Interviewer: This site on acylphosphatase asks a binder to cover exposed aromatic rings while also satisfying charged side chains and the backbone of a loop, all of which water can solvate. The binder is a helical miniprotein of 81 residues.

The target sequence is: MAEGDGLVSVDYEVFGKVQGVFFRKHTQAQGKKLGVVGWVQNTDYGSVRGQIQGPTAKVRQLQEWLKKTGSPKSEIDRAEFRNEKKIARLEHSDFCIVK

The starting design is: SGVDKEEFAKRLRRVIKRFKEHLKEVKKDLAKETDKDEKDMLRDDIKSFIKLIRNLEKLLTEGVPKYPIEELYEKYGPYLQ

Modelled complex:
Amino acid sequence: MAEGDGLVSVDYEVFGKVQGVFFRKHTQAQGKKLGVVGWVQNTDYGSVRGQIQGPTAKVRQLQEWLKKTGSPKSEIDRAEFRNEKKIARLEHSDFCIVK
Amino acid sequence: SGVDKEEFAKRLRRVIKRFKEHLKEVKKDLAKETDKDEKDMLRDDIKSFIKLIRNLEKLLTEGVPKYPIEELYEKYGPYLQ
């Protein structure tokens, strides 16, 4: 990655009608499209959580998608982001759905 | 906390109702789905919803009367919005 872009890591959790609507599949597709890495997982409590890593501008684009768009049938109540930090290297090689 | 257990239970009942309604929708979507991988995802989601609803109903009937309100909100508060 170019040093001028800077890499960030952020954890997220999305609440609402986000399970049973292919949210994980669409999040993975959006992450790959943007060129970010990380993962997405259904929680035992009806939300979806994960981690995003990549160039800051691209991470911000996926965060906006998680807040405002989601999968076609989803209804997003809110998205929360935590543990944002600058990182020197990506810690994942792809954007994966985690069971 | 200062929050009434009856208010917690009221929010919990609304969440359970929303999940039950969503489960019905997912079952209808499964019946119409033709792609094997997408059917498998929907089946997995259905299993998870059934388990979640059961656990929340047990929380409502057994947990809410038993546990301090502060503990209930600490663990479940993020999911009751």

How should I read the comparisons?

Designer: Every structure and every effect on binding described here is computed, with no measurement behind it. Each step makes one mutation in the binder and compares the result with the parent, the best design up to that point.

Interviewer: What does Q81D do, at the binder's C-terminus?

Designer: Predicted binding is about the same, so Q81 stays. The glutamine only grazes target R78, and the aspartate only grazes target D77. Binder Y76 also loses its contact with target Y45, at no evident cost.

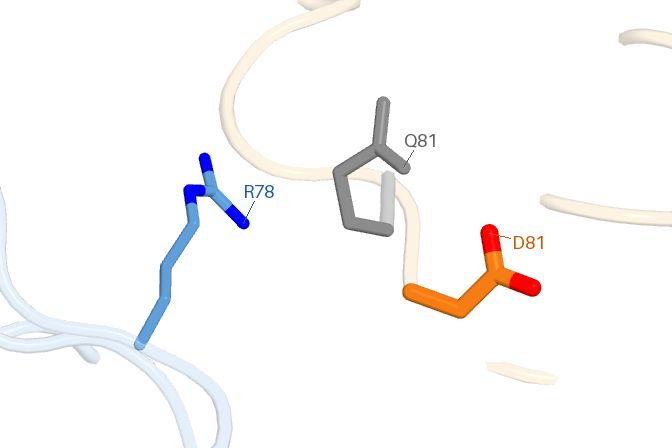
Q81D is shown near target R78, with the old side chain gray, the new one orange and the target's residues blue. Throughout, dashed lines are the polar contacts of just the one model drawn; the discussion ignores those that don't recur across predictions.

Interviewer: And L42M, in helix 2?

Designer: That variant is expected to be a far weaker binder, and L42 is kept. Both side chains rest against target F22, and binder E38 even gains packing with target K25, so the contacts don't explain the drop. Possibly branched leucine fits the ring better than the longer, more flexible methionine.

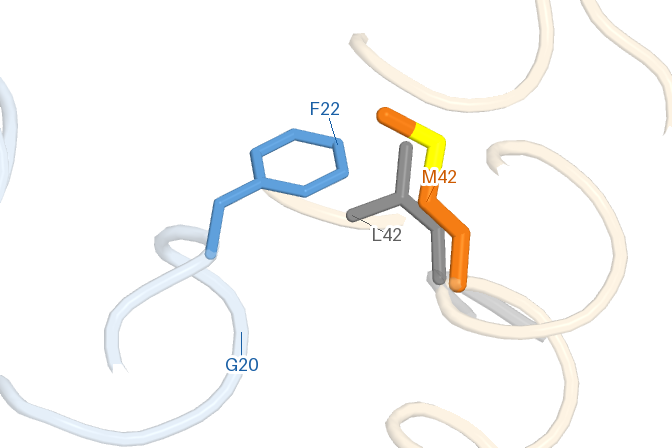
L42M is shown with target G20 and F22.

Interviewer: How does E25K, in helix 1, compare?

Designer: It is inferior by the score and is set aside. The glutamate forms a salt bridge with target K17, whereas lysine puts a positive charge next to it. Exchanging attraction for repulsion is the likely cause.

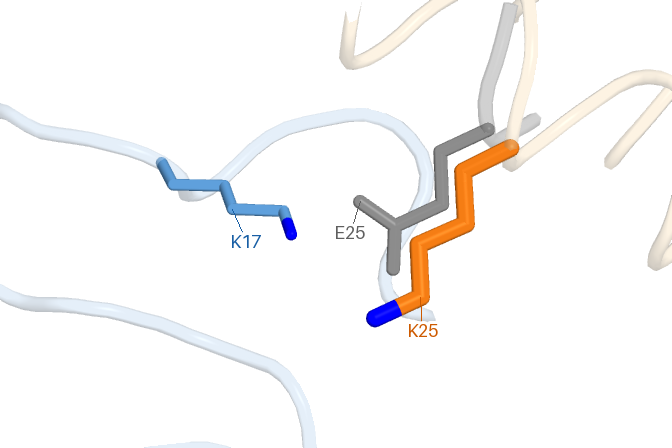
E25K is shown beside target K17.

Interviewer: What about H22W, on the same helix?

Designer: Predicted binding hardly changes, and the parent keeps H22. Histidine lies against target K17, and the larger tryptophan reaches target G16 as well. Covering more of that strand brings no apparent benefit.

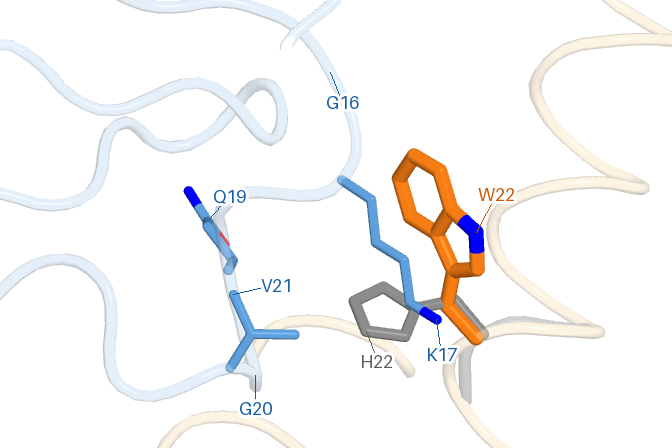
H22W is shown with target G16, K17, Q19, G20 and V21.

Interviewer: What happens with E38D, in helix 2?

Designer: Predicted binding is stronger, and this design becomes the parent. Either acid touches target F22 and forms a salt bridge with target K25, so the contacts alone give no reason. Aspartate is one methylene shorter, and may give up less freedom of motion to make the same interactions.

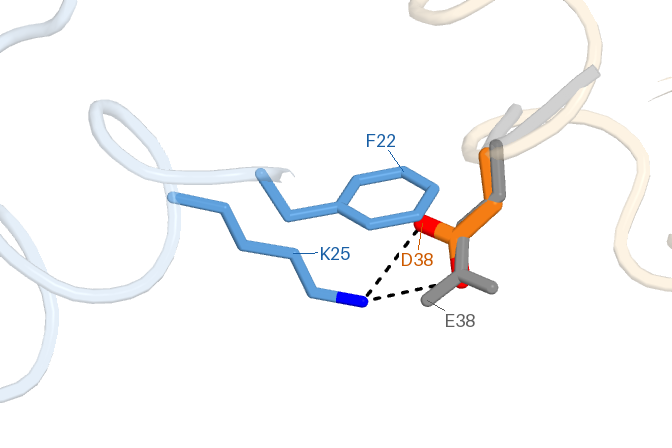
E38D is shown with target F22 and K25.

Interviewer: With D38 in place, how does Y79H in helix 3 fare?

Designer: It is level with the parent by the score, so Y79 remains. Histidine preserves the packing against target F15 and Y45 but lacks tyrosine's hydrogen bond to target E13. That suggests the bond contributes little.

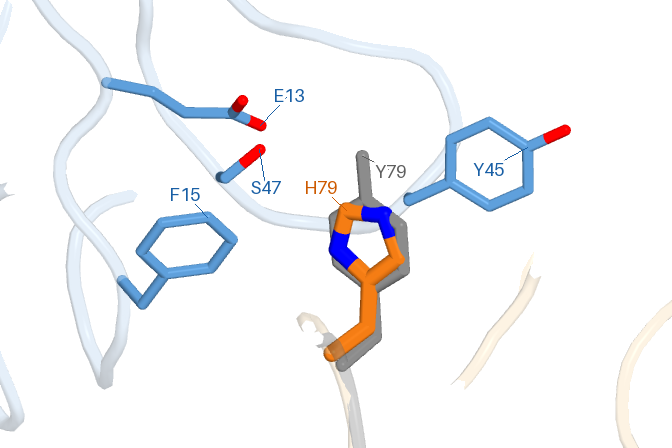
Y79H is shown among target E13, F15, Y45 and S47.

Interviewer: What comes of L52A, in helix 2?

Designer: This design is expected to be a stronger binder, and A52 is carried forward with D38. Alanine still touches target Y45, as leucine does. Further along the helix, binder M41 now meets target I97, while binder D44 gains a salt bridge with target R24 and contact with target K99. Removing bulk may let the helix settle more favorably against the target.

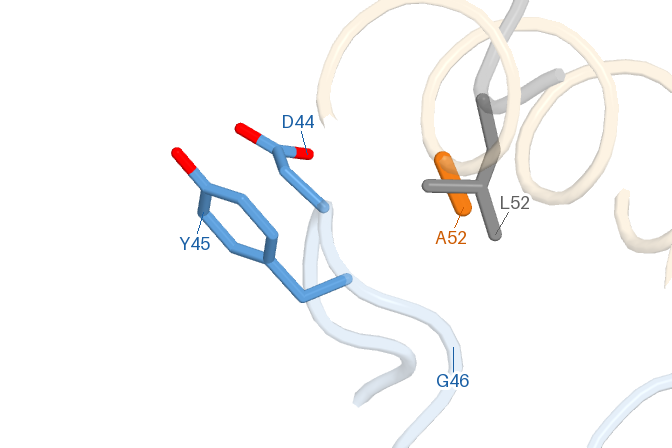
L52A is shown with target D44, Y45 and G46.

Interviewer: And if that position changes again, with A52N?

Designer: Predicted binding is much the same, and alanine stays. Asparagine keeps the contact with target Y45, adds one with target D44, and hydrogen-bonds to target Q19 and the Y45 backbone. Around it, binder F19 gains contact with target Y45, binder K51 loses its packing with target D44, and binder S48 trades hydrogen bonds to target Q19 and the T43 backbone for one to target N42. These gains and losses may cancel.

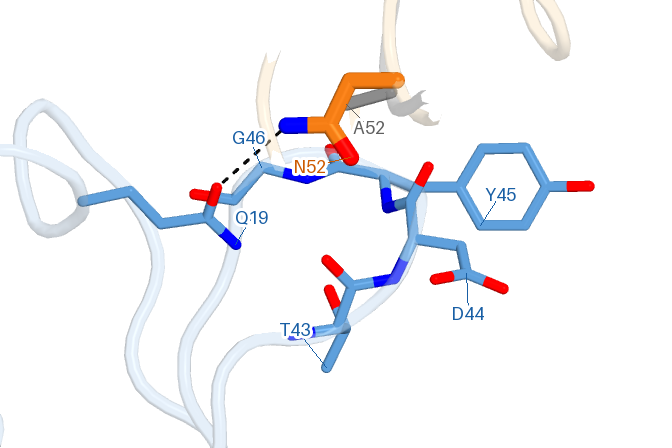
A52N is shown with target Q19, T43, D44, Y45 and G46.

Interviewer: The binder has its own D44, in helix 2. What does D44N do?

Designer: The score doesn't separate it from the parent, which is retained. The salt bridge to target R24 becomes a hydrogen bond, and the contact with target K99 persists. Binder D40 picks up a salt bridge to that lysine, perhaps offsetting the lost charge pair.

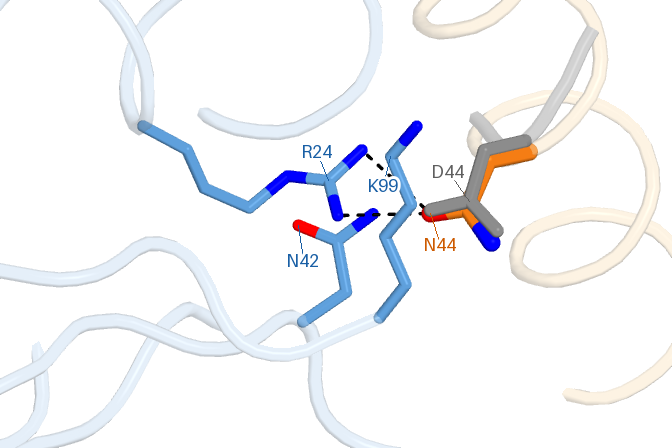
Binder mutation D44N is shown with target R24, N42 and K99.

Interviewer: How about V26I, in helix 1?

Designer: It is expected to bind about as well, so V26 is kept. Both residues sit against G20 in the target's loop, and isoleucine's extra carbon finds no new partner.

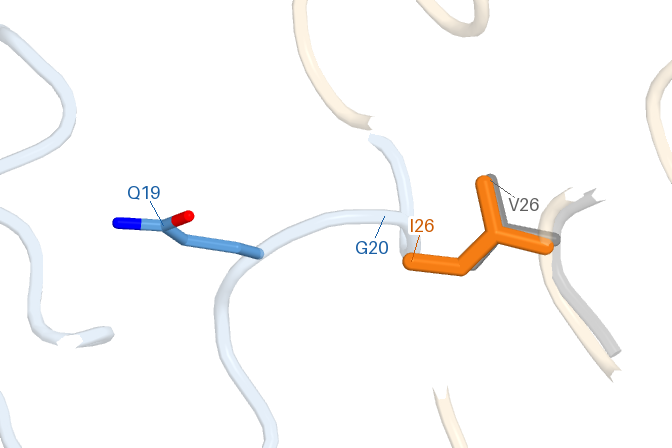
V26I is shown beside target Q19 and G20.

Interviewer: Where does S48F, in helix 2, come out?

Designer: Predicted binding is weaker, and serine stays. Serine touches target N42 and hydrogen-bonds to target Q19 and the backbone of target T43. Phenylalanine lies against N42 and T43, but its ring can make neither bond. Binder R18 gains a salt bridge to target E75, yet binder M41 and D44 lose their contacts with target I97 and K99, respectively. A large ring probably suits this polar spot poorly and shifts the helix.

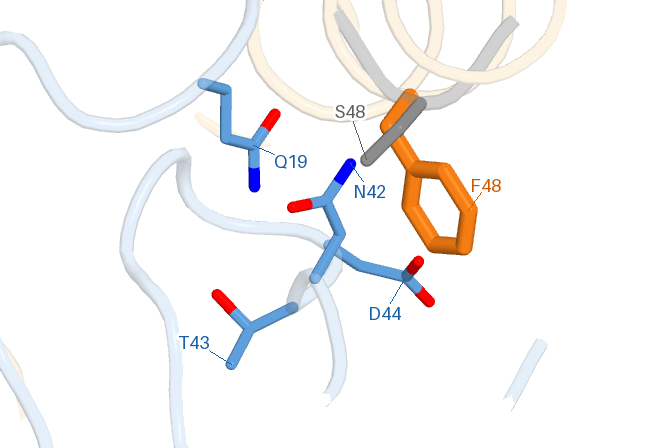
S48F is shown with target Q19, N42, T43 and D44.

Interviewer: Back in helix 3, what is the effect of Y79N?

Designer: There is little change in predicted binding, and the parent stands. Asparagine keeps the contact with target F15 but gives up those with target Y45 and E13, while binder P78 gains one with target E80. Even the ring seems dispensable here.

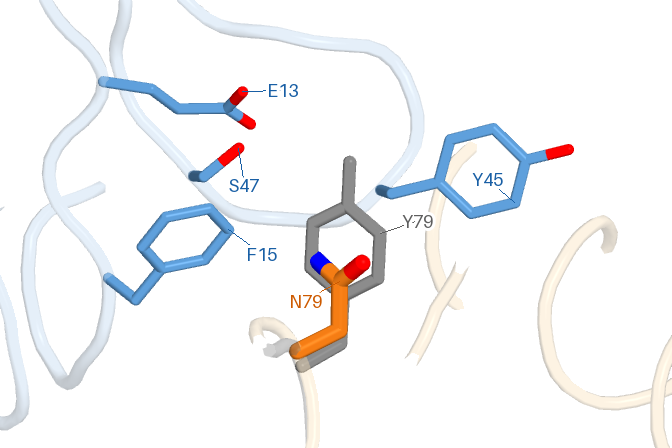
Y79N is shown with target E13, F15, Y45 and S47.

Interviewer: What does D45L do, in helix 2?

Designer: It is far inferior by the score, so D45 is kept. The aspartate sits against target G20 and hydrogen-bonds to its backbone, forms a salt bridge with target R24, and hydrogen-bonds to target N42. The leucine variant cannot be placed reliably on the target, so its contacts are unknown. A hydrocarbon side chain cannot replace those polar bonds, which suggests that the aspartate anchors the interface.

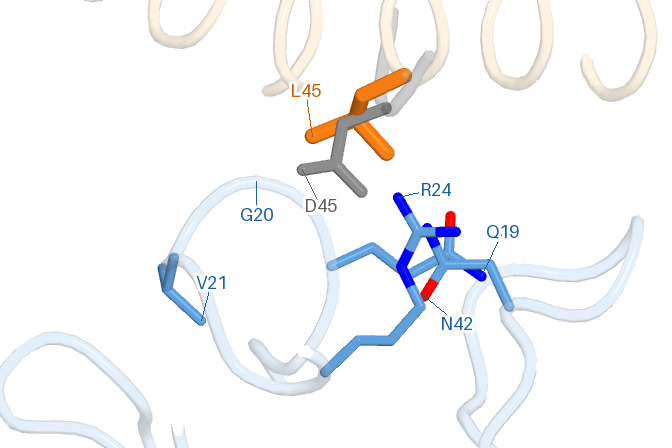
D45L is shown with target Q19, G20, V21, R24 and N42.

Interviewer: And the step with Y79F?

Designer: That variant is expected to be a comparable binder, and it is not adopted. Removing the hydroxyl removes the bond to target E13 while the ring stays against target F15 and Y45. This agrees with the histidine and asparagine results.

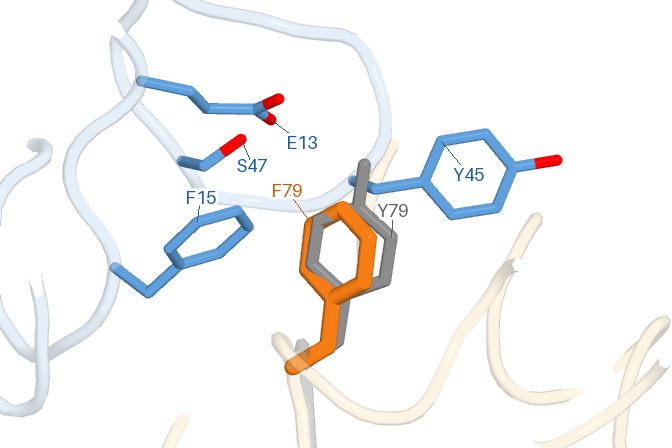
Y79F is shown among target E13, F15, Y45 and S47.

Interviewer: How does F49I, in helix 2, compare?

Designer: It is superior by the score, and I49 joins D38 and A52 in the parent. Both side chains lean on target Q19, so the visible differences lie elsewhere. Binder R18 gains contact with target G16 and a salt bridge with target E75, and binder P78 reaches target E80, though binder E25 loses its bridge to target K17. The smaller side chain may allow the neighboring helices to adjust.

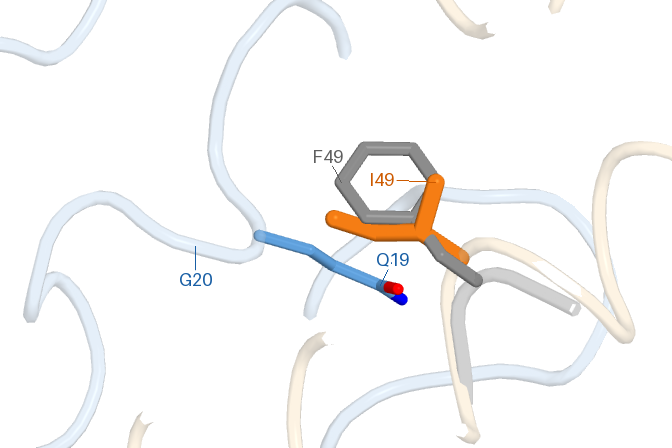
F49I is shown beside target Q19 and G20.

Interviewer: What about D44Y, on that same binder helix?

Designer: Predicted binding stays about where it is, and the aspartate is retained. Tyrosine touches target R24 and K99 but cannot form the salt bridge to the arginine. Binder M41 gains contact with target K25, and binder S48 loses its packing with target N42. As with asparagine, the charge appears optional.

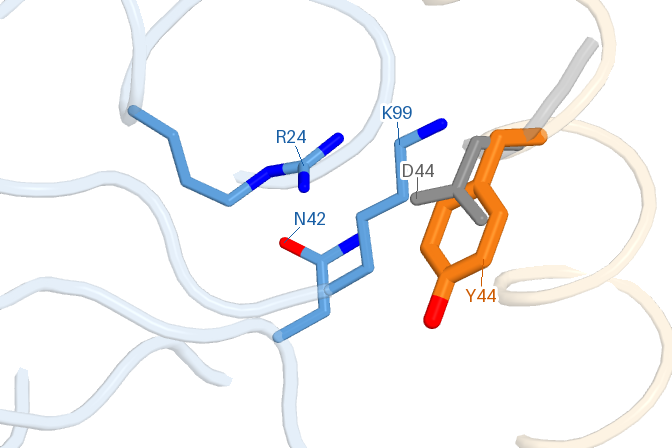
Binder mutation D44Y is shown with target R24, N42 and K99.

Interviewer: Which design is best overall?

Designer: The one carrying E38D+F49I+L52A. It is expected to be a far stronger binder than the starting design, and its interface is predicted with confidence.

Its sequence is: SGVDKEEFAKRLRRVIKRFKEHLKEVKKDLAKETDKDDKDMLRDDIKSIIKAIRNLEKLLTEGVPKYPIEELYEKYGPYLQ

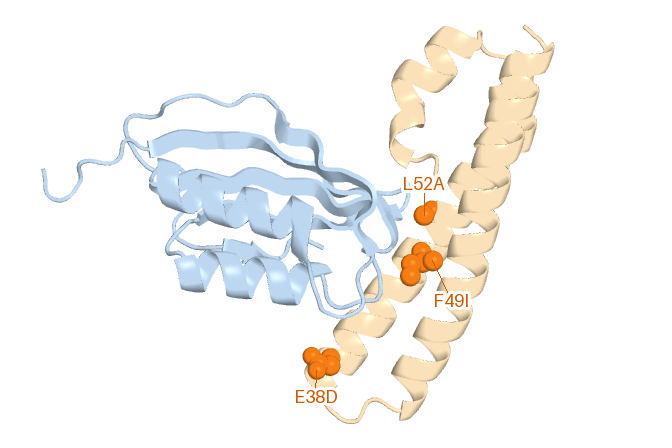
The whole final complex is shown with the target pale blue, the binder pale orange and the side chains of E38D+F49I+L52A as orange spheres.

Interviewer: So what does this target want from a binder?

Designer: The predictions favor a polar center on helix 2. That means an aspartate at binder position 45, meeting target R24, N42 and the G20 backbone, and a small hydrogen-bonding residue such as serine at 48. Around target F22, they favor leucine at binder position 42 and a short acid at 38, which also pairs with target K25. Modest size is preferred further along the helix, with isoleucine at 49 against target Q19, and alanine or asparagine at 52 against target Y45.

The other helices flank this center. On helix 1, binder R18 pairs with target E75 and D77, and binder D29 with target K73, although no step tests either residue. Helix 3 covers target F15 and Y45. Binder positions 22, 26, 44, 79 and 81 accept the substitutions tried with little predicted effect.

The predictions argue most strongly against leucine at binder position 45 and methionine at 42. They also disfavor a bulky ring at 48 and a positive charge at 25, next to target K17.